# Antibody variants against a Leptospira PIN domain toxin

The target is the PIN domain toxin of a Leptospira toxin-antitoxin system: MPANLLADGNVDIRIVRELGNFGYIVHSISEDYKGLSDYQIIQLAKRLDSVILTLDKDFGEWVFSHKEDSLGVIFLRYDAKEYQKITVSLTKLLELHDVNLKGKFAILTLTKVRIREIHL

The starting antibody Fv comprises heavy (HC) and light (LC) variable domains: VH: QVQLVQSGAEVKKPGSSVKVSCKASGGDLGRAIISWVRQAPGQGLEYLGEVTLTSGKTNYNKKFKGRVTITADKSTSTAYMELSSLRSEDTAVYYCARGNLIRAGVPEQKYYWGQGTMVTVSS VL: DVVMTQSPLSLPVTLGQPASISCRSSQSELHSNVNNFLNWFQQRPGQSPRRLIYKVSNRDSGVPDRFSGSGSGTDFTLKISRVEAEDVGVYYCMQILVTTDTFGQGTKLEIK

Backbone model:
Amino acid sequence: MPANLLADGNVDIRIVRELGNFGYIVHSISEDYKGLSDYQIIQLAKRLDSVILTLDKDFGEWVFSHKEDSLGVIFLRYDAKEYQKITVSLTKLLELHDVNLKGKFAILTLTKVRIREIHL
Amino acid sequence: QVQLVQSGAEVKKPGSSVKVSCKASGGDLGRAIISWVRQAPGQGLEYLGEVTLTSGKTNYNKKFKGRVTITADKSTSTAYMELSSLRSEDTAVYYCARGNLIRAGVPEQKYYWGQGTMVTVSS
Amino acid sequence: DVVMTQSPLSLPVTLGQPASISCRSSQSELHSNVNNFLNWFQQRPGQSPRRLIYKVSNRDSGVPDRFSGSGSGTDFTLKISRVEAEDVGVYYCMQILVTTDTFGQGTKLEIK
């Protein structure tokens, strides 16, 4: 089953739209929940049973430091002009049926993925 | 096409528990969230909590913390709501409802309600 | 805790006349983030509720176009342009929040 996603306010809306076109359920902070704190974003992701999508490395480190092992986080690192290419890389990551992203922090670039466990 | 069918009416004594079921069918159940809402006689609607059918992930109204337990059986597409330590003020119709939160690129689906389950708490 | 306040609580209306129901969220009084997940439900006598409006202003399929929703921030309105006999019932707003959903108290619409 495709993962549910929660796109942080810094995620390009075009990525959100294209993920929706691929059939993912994508909740958008920038469209519907503007101005949430990092803590509130985490609570919303838990409620929505969603993997967090963000460009903010400080947010990703916040999740690690608070040991939110019930969450998955995908940190995108790419040049803004290449939003279509990063979206393709993201769909490939999400389509891996051996990948369980909850409890994990993934760093995704156009060409590479690095996955870490959030616990301890 | 989406259908929510709830278990039948219950009469309970104070201090006991009740467990109401809600079977979902039709539509795409893979991401369904089943919410529980109650309505005391002559009163308004009150949210109790919810469960995602596929994951069992829950969210609760803090007002009912410690008294309500919501579960899901993925294999039967059934949500359950259990309310413990019943009091007379818990007498109400208990509804389940199915809707989706906002999804980019996917049309909003119609919000469906079960038929309601009357729970009467009396001595 | 966020409270949704509806007014009026009782709304007698002459057939064919407009009706307006307001809903106010206490969310911004706490400098909380606003959101547009404001729904309107209709409950006819003896029936389960049904959703009329989602995300402030979007009508569900099958809802007559005499129903409309508007608003932003903390202040939201449901309007019925011309009340019909079948519109009798109780109307609830609901806001989907980060950790809970909160209903207004309800507005009972009745024909004079």
């Amino acid at each position: 089953m495709p993962a549910n996603l929660l796109a942080d306010g810094n995620v390009d809306i075009r990525i959100v739209r294209e993920l929706g076109n691929f059939g993912y359920i994508v909740h958008s902070i920038s469209e519907d929940y503007k101005g949430l704190s990092d803590y509130q974003i985490i609570q919303l992701a838990k409620r929505l049973d969603s993997v967090i999508l963000t460009l903010d490395k400080d947010f990703g480190e916040w999740v690690f430091s608070h040991k939110e092992d019930s969450l998955g986080v995908i940190f995108l690192r790419y040049d803004a002009k290449e939003y279509q290419k990063i979206t393709v890389s993201l769909t490939k990551l999400l389509e891996l049926h051996d990948v369980n992203l909850k409890g994990k922090f993934a760093i995704l670039t156009l060409t590479k993925v690095r996955i870490r466990e959030i616990h301890l | 096409q989406v259908q929510l069918v709830q278990s039948g009416a219950e009469v309970k004594k104070p201090g006991s528990s009740v467990k109401v079921s809600c079977k979902a069918s039709g539509g795409d159940l893979g991401r369904a969230i089943i919410s529980w809402v109650r309505q005391a006689p002559g009163q308004g609607l009150e949210y109790l909590g919810e469960v995602t059918l596929t994951s069992g992930k829950t969210n609760y109204n803090k007002k009912f913390k410690g008294r309500v337990t919501i579960t899901a059986d993925k294999s039967t597409s059934t949500a359950y709501m259990e309310l413990s330590s019943l009091r007379s003020e818990d007498t109400a119709v208990y509804y389940c409802a199915r809707g989706n939160l906002i999804r980019a690129g996917v049309p909003e689906q119609k919000y469906y309600w079960g038929q309601g389950t009357m729970v009467t708490v009396s001595s | 805790d966020v409270v949704m306040t509806q007014s009026p609580l009782s709304l007698p209306v002459t057939l064919g006349q407009p009706a307006s129901i307001s809903c106010r969220s206490s969310q911004s009084e706490l400098h909380s983030n606003v959101n547009n997940f404001l729904n309107w439900f209709q409950q006819r006598p003896g029936q389960s509720p049904r959703r009329l409006i989602y995300k402030v202003s979007n009508r569900d399929s099958g809802v007559p176009d005499r129903f409309s929703g508007s608003g932003s921030g903390t202040d939201f309105t449901l309007k019925i342009s011309r009340v019909e006999a079948e519109d009798v019932g109780v109307y609830y707003c609901m806001q989907i929040l980060v950790t809970t959903d909160t209903f207004g108290q309800g507005t009972k619409l009745e024909i004079k």

Numbering is sequential along each chain, and residues without an HC or LC label belong to the target. The site includes the target's N-terminus, a helix bearing Val16 and Arg17, a strand at Val26 and His27, the stretch from Glu31 to Leu36, and a helix bearing Arg47 and Leu48. Every structure and effect described here comes from computation rather than measurement.

## 1. HC Glu50 to Tyr and HC Leu101 to Asp

In the starting sequence, the first parent, HC Glu50 forms a salt bridge with Arg47 and HC Leu101 rests against Leu48. With both mutations, predicted binding worsens sharply. No reliable pose emerges, but losing a charge pair while placing a carboxylate beside a leucine is plausibly costly.

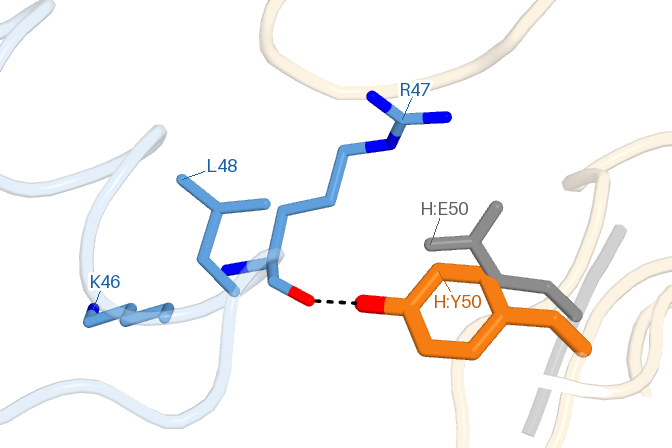
HC Glu50 to Tyr beside target Lys46, Arg47 and Leu48, with the old side chain gray, the new one orange and target residues blue. These views use one predicted model apiece and draw its polar contacts as dashes; the text follows the consensus of the predictions, so the two can differ.

## 2. LC Asn33 to Tyr and LC Lys55 to Asn

LC Asn33 lies against Lys34 and Gly35, while LC Lys55 pairs with Asp32. Versus the parent sequence, this variant is probably a much weaker binder. It cannot be placed with confidence, so crowding by tyrosine and loss of the salt bridge remain conjectures.

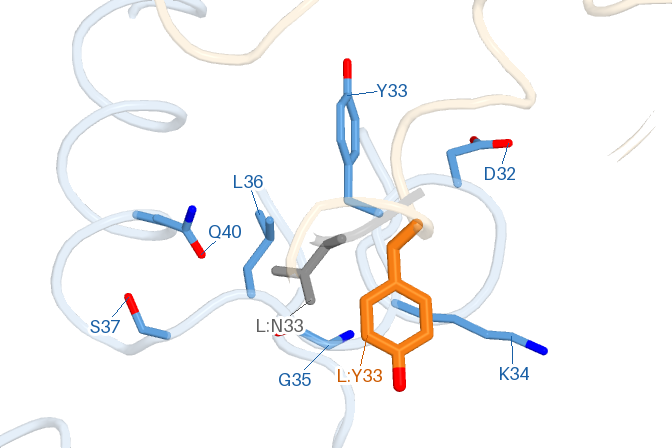
LC Asn33 to Tyr, overlaid on the parent pose near target Lys34 and Gly35.

## 3. HC Thr54 to Arg, LC Phe37 to Gln and LC Val98 to Pro

HC Thr54 has no stable partner, LC Phe37 touches Asp32 and Tyr33, and LC Val98 meets Leu36, Gln43 and Leu44. The modelled grip tightens, and this design becomes the parent sequence. HC Arg54 reaches Met1, LC Gln37 adds a hydrogen bond to the Asp32 backbone, and LC Pro98 trades Gln43 for Gln40, leaving Gln43 to LC Thr99. Any of these could contribute.

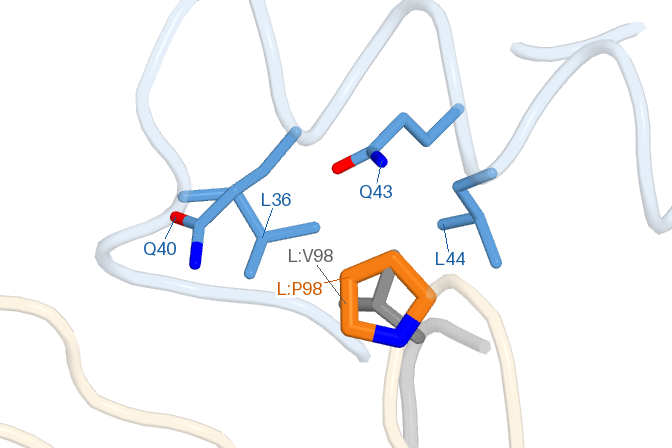
LC Val98 to Pro among target Leu36, Gln40, Gln43 and Leu44.

## 4. HC Arg31 to Gly and HC Ala104 to Gly

HC Arg31 hydrogen-bonds to Asn4 and touches Ile25; HC Ala104 pairs with Val26 backbone to backbone. Predicted binding improves, and both mutations are carried forward. HC Gly31 only grazes Asn4, the HC Gly104 backbone bonds to Arg17, and HC Ile102 takes over the Val26 pairing. Glycine may let the loop settle along the strand, although neither mutation is tested alone.

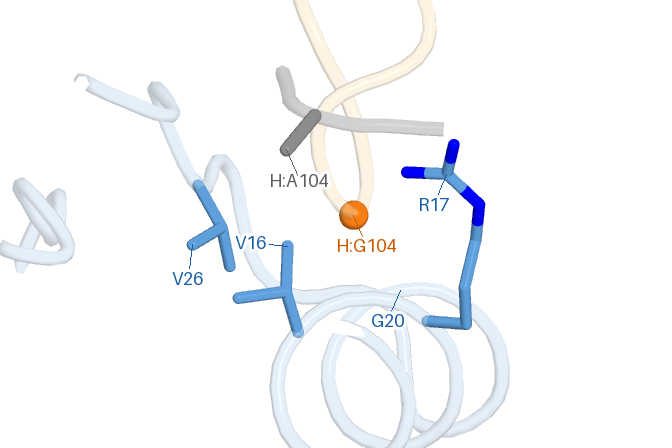
HC Ala104 to Gly near target Val16, Arg17 and Val26, with the old binder overlaid on the new pose.

## 5. HC Asn59 to Tyr and HC Gly104 to Gln

HC Asn59 flanks Arg47, and HC Gly104 bonds to Arg17. Against the parent sequence, this variant is predicted to bind far more weakly. HC Tyr59 still touches Arg47 and HC Gln104 reaches Val16 and Glu31, but HC Ile102 and HC Gly105 lose their backbone bonds to Val26. The new contacts apparently cannot replace that pairing.

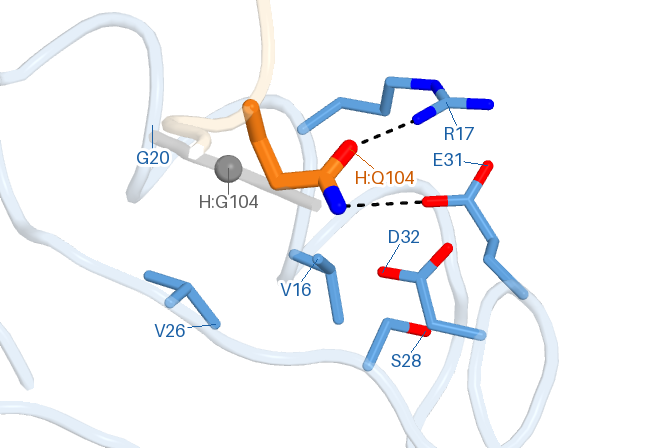
HC Gly104 to Gln near target Val16, Val26 and Glu31.

## 6. HC Gly104 to Phe and LC Asn36 to Ala

HC Gly104 engages Arg17, while LC Asn36 bonds to the Glu31 backbone and touches Asp32. The computed grip loosens. HC Phe104 spreads over Ile13, Val16, Arg17 and Glu31, but LC Ala36 disengages, and hydrogen bonds to Pro2 and Asp49 disappear. These polar losses may outweigh the added packing.

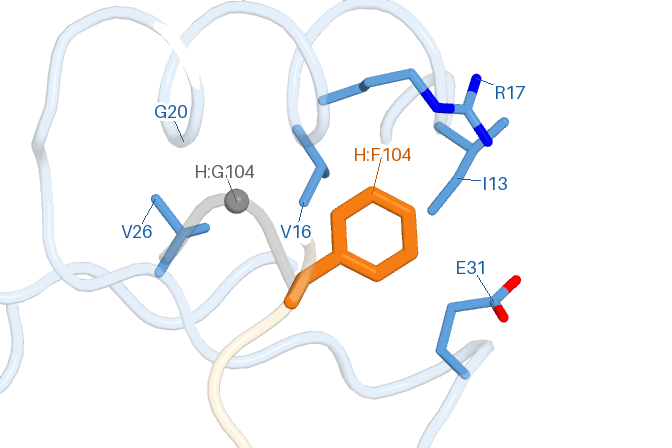
HC Gly104 to Phe among target Ile13, Val16, Arg17 and Glu31.

## 7. HC Arg54 to Ser and LC Asp101 to Glu

HC Arg54 lies along Met1 and bonds to the Pro2 backbone; LC Asp101 forms a salt bridge with Arg47. Binding is predicted to worsen. LC Glu101 preserves the bridge, whereas HC Ser54 scarcely reaches Met1. Either the lost N-terminal contact or a poorer fit of the longer acid could be responsible.

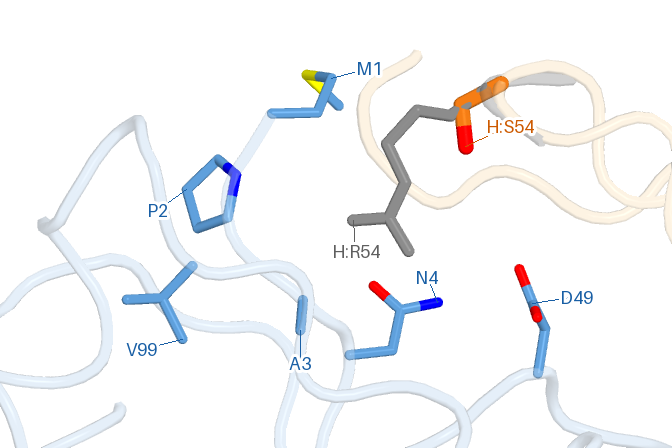
HC Arg54 to Ser beside target Met1 and Pro2.

## 8. LC Pro98 to Asp and LC Thr99 to Glu

LC Pro98 sits against Leu36 and LC Thr99 against Gln43. Relative to the parent sequence, this variant is probably much the weaker binder. Its pose is uncertain, though burying adjacent carboxylates on a partly hydrophobic surface would likely carry a desolvation penalty.

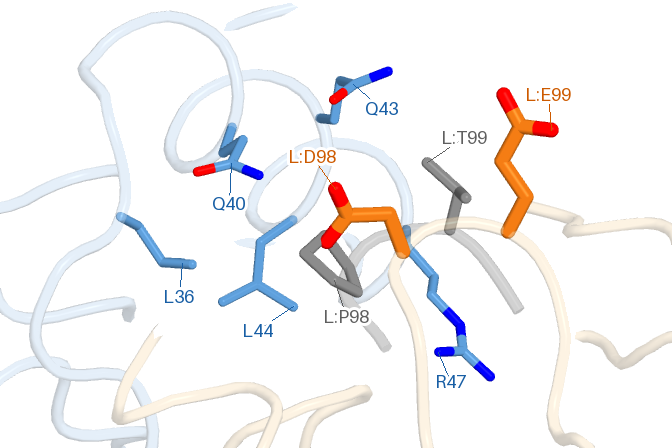
LC Pro98 to Asp and LC Thr99 to Glu, overlaid on the parent pose near target Leu36 and Gln43.

## 9. HC Gly104 to Val and LC Pro98 to Ile

HC Gly104 contacts Arg17, and LC Pro98 contacts Leu36. The modelled grip loosens greatly. HC Val104 touches Val16 and replaces HC Ile102 as the backbone partner of Val26, while LC Ile98 shifts to Gln40, Gln43 and Leu44. These branched side chains may distort either loop.

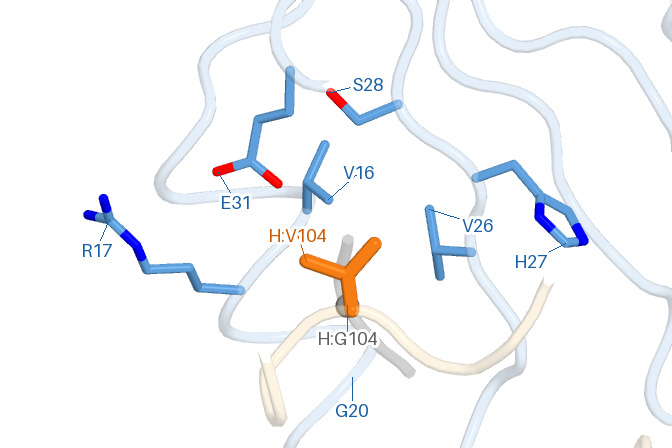
HC Gly104 to Val near target Val16, Val26 and His27.

## 10. HC Arg54 to Tyr, HC Ser55 to His and HC Arg103 to Met

The original residues hydrogen-bond to the Pro2 backbone, Asp49 and the Gly23 backbone, respectively. Expected binding worsens markedly. HC Tyr54 and HC His55 touch Met1 and HC Met103 stays on Ile25, but those bonds vanish, as does the pairing of HC Ile102 with Val26. Packing alone seems a poor substitute.

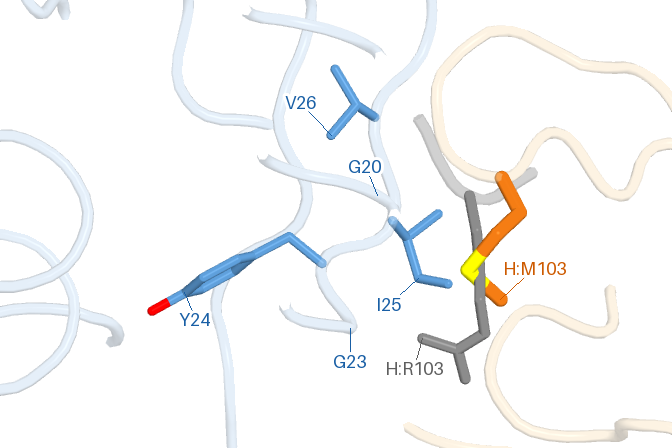
HC Arg103 to Met beside target Gly23, Tyr24 and Ile25.

## 11. HC Gly30 to Ser, HC Arg54 to Ser and LC His31 to Asn

HC Gly30 grazes Met1, HC Arg54 holds Met1 and Pro2, and LC His31 has no consistent contact. This variant probably binds about as well as the parent sequence, which is retained. HC Ser30 brushes Ile25, HC Ser54 disengages, and LC Asn31 bonds to the Gly35 backbone. Either the new bond compensates, or the arginine matters little.

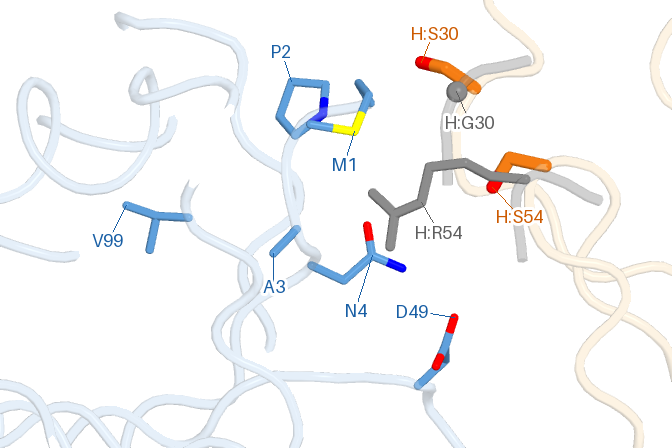
HC Arg54 to Ser and HC Gly30 to Ser near target Met1, Pro2 and Asn4.

## 12. HC Thr52 to Arg, HC Arg54 to Lys and HC Asn59 to Ser

HC Thr52 skims Asp49, HC Arg54 engages the N-terminus, and HC Asn59 adjoins Arg47. The predicted grip slackens. HC Arg52 bonds to the Leu48 backbone and meets Asp49, but HC Lys54 keeps only Met1 and HC Ser59 hardly reaches Arg47. Thinner packing around Arg47 is one possible cause.

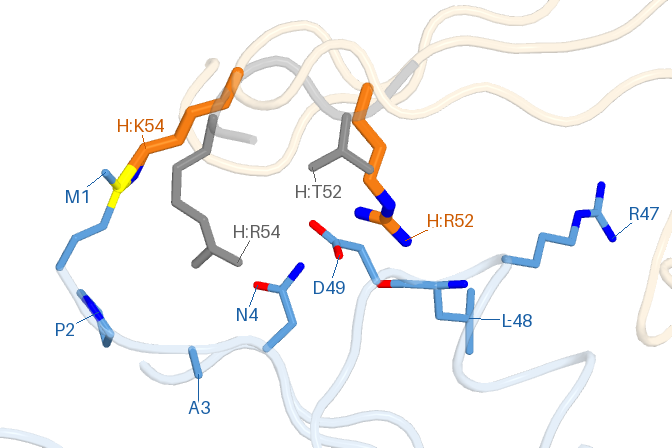
HC Arg54 to Lys and HC Thr52 to Arg near target Met1, Leu48 and Asp49.

## 13. HC Thr52 to Ile and LC Asn36 to Phe

HC Thr52 makes marginal contact with Asp49, while LC Asn36 engages Glu31 and Asp32. Computed binding improves, making this the parent sequence. HC Ile52 settles against Leu48 and Asp49, whereas LC Phe36 merely brushes Asp32 and Lys34. Hydrophobic contact with Leu48 is a plausible benefit, but this design cannot separate the mutations.

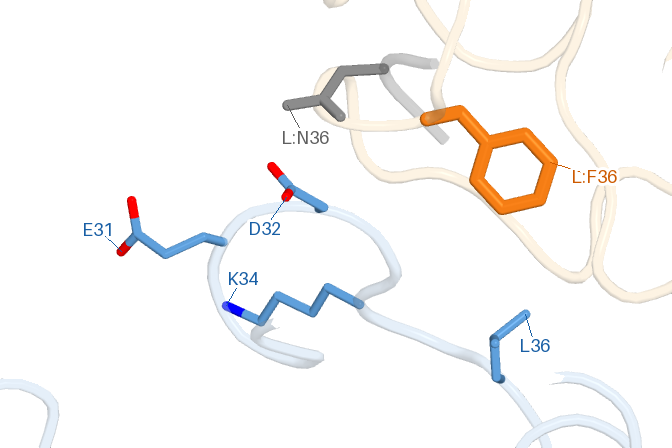
LC Asn36 to Phe near target Glu31, Asp32 and Lys34.

## 14. HC Ser55 to Thr, HC Asn59 to Leu and LC Pro98 to Ala

HC Ser55 bonds to Asp49, HC Asn59 borders Arg47, and LC Pro98 covers Leu36 and Gln40. Versus the parent sequence, this variant is predicted to be a far weaker binder. The HC replacements keep their partners, but LC Ala98 only skims Gln43 and Arg47, and HC Tyr47 loses its hydrogen bond to target Arg47. The fit around this helix probably suffers.

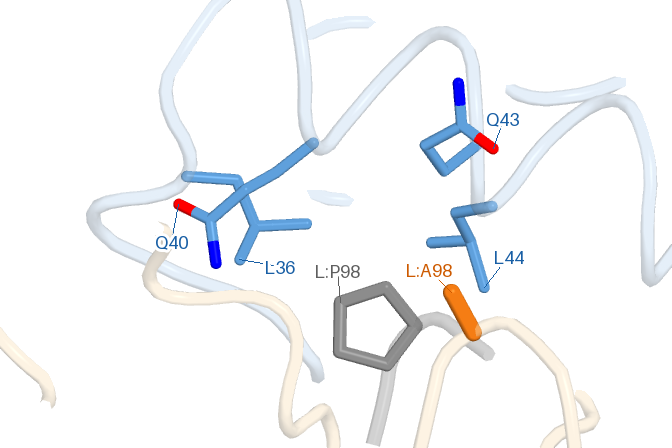
LC Pro98 to Ala among target Leu36, Gln40, Gln43 and Leu44.

## 15. HC Gly31 to Arg and LC Phe36 to Asn

Both mutations restore starting residues. HC Gly31 lacks a steady partner, and LC Phe36 grazes Asp32 and Lys34. The modelled grip tightens, and this becomes the parent sequence. HC Arg31 rests on Ile25, LC Asn36 regains its Glu31 backbone bond, and HC Leu101 meets Ile25 and His27. The replaced residues may have been passengers in designs 4 and 13. Only HC Ile52 now distinguishes this sequence from design 4, which supports a benefit from isoleucine.

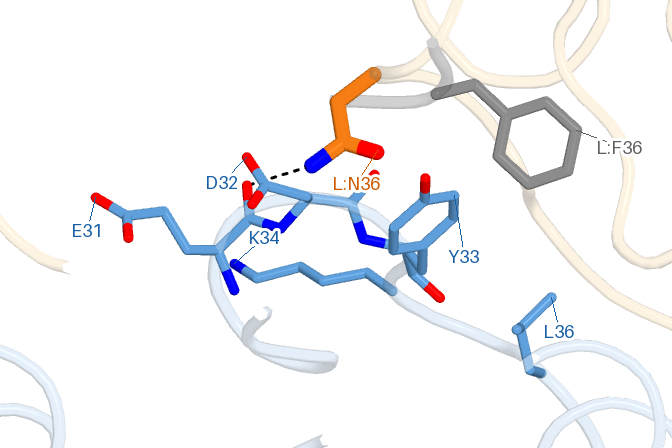
LC Phe36 to Asn beside target Glu31, Asp32 and Lys34.

## 16. HC Ile52 to Tyr and HC Arg103 to Phe

HC Ile52 touches Leu48, and HC Arg103 extends along Gly23, Tyr24 and Ile25. Predicted binding worsens severely. HC Tyr52 bonds to the Leu48 backbone, HC Phe103 only brushes Val26 and Asp32, and HC Ile102 loses its Val26 pairing. The rigid rings may push their loops out of position.

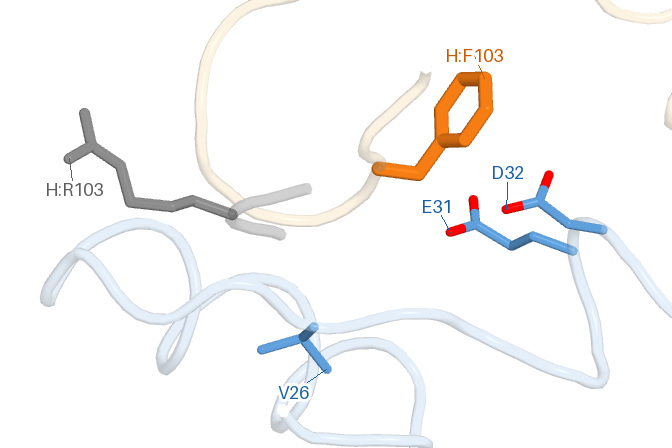
HC Arg103 to Phe near target Val26, Glu31 and Asp32, with the old binder overlaid on the new pose.

## What the predictions favor

Design 15 ranks highest, with a confidently modelled interface and far better predicted binding than the start: VH: QVQLVQSGAEVKKPGSSVKVSCKASGGDLGRAIISWVRQAPGQGLEYLGEVILRSGKTNYNKKFKGRVTITADKSTSTAYMELSSLRSEDTAVYYCARGNLIRGGVPEQKYYWGQGTMVTVSS VL: DVVMTQSPLSLPVTLGQPASISCRSSQSELHSNVNNQLNWFQQRPGQSPRRLIYKVSNRDSGVPDRFSGSGSGTDFTLKISRVEAEDVGVYYCMQILPTTDTFGQGTKLEIK

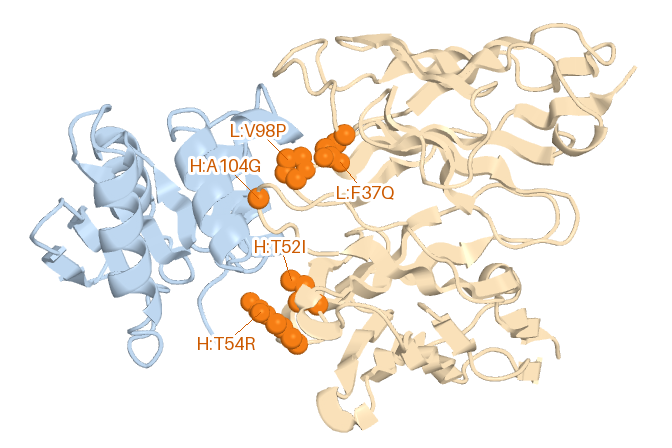
The final complex, with the target pale blue, the binder pale orange and side chains that differ from the start as orange spheres.

This design carries HC Ile52, HC Arg54, HC Gly104, LC Gln37 and LC Pro98 as its changes. Because mutations come in groups, most individual preferences remain inferences.

The predictions favor enclosing target Arg47 with the acids HC Glu50 and LC Asp101, supported by HC Tyr47 and HC Asn59. Around Glu31 and Asp32, they favor positive LC Lys55 and the amides LC Asn36 and LC Gln37. Compact nonpolar residues suit the target's leucines, with HC Ile52 on Leu48 and LC Pro98 on Leu36, while small, polar HC Ser55 suits Asp49. Along the strand, they favor backbone pairing with Val26 through HC Ile102 and HC Gly104, with HC Leu101 and HC Arg103 covering Ile25. The case for HC Arg54 is less certain.

They disfavor designs that remove the salt bridges, put acids on hydrophobic contacts, enlarge HC Gly104, or replace HC Asn59, HC Arg103 or LC Pro98.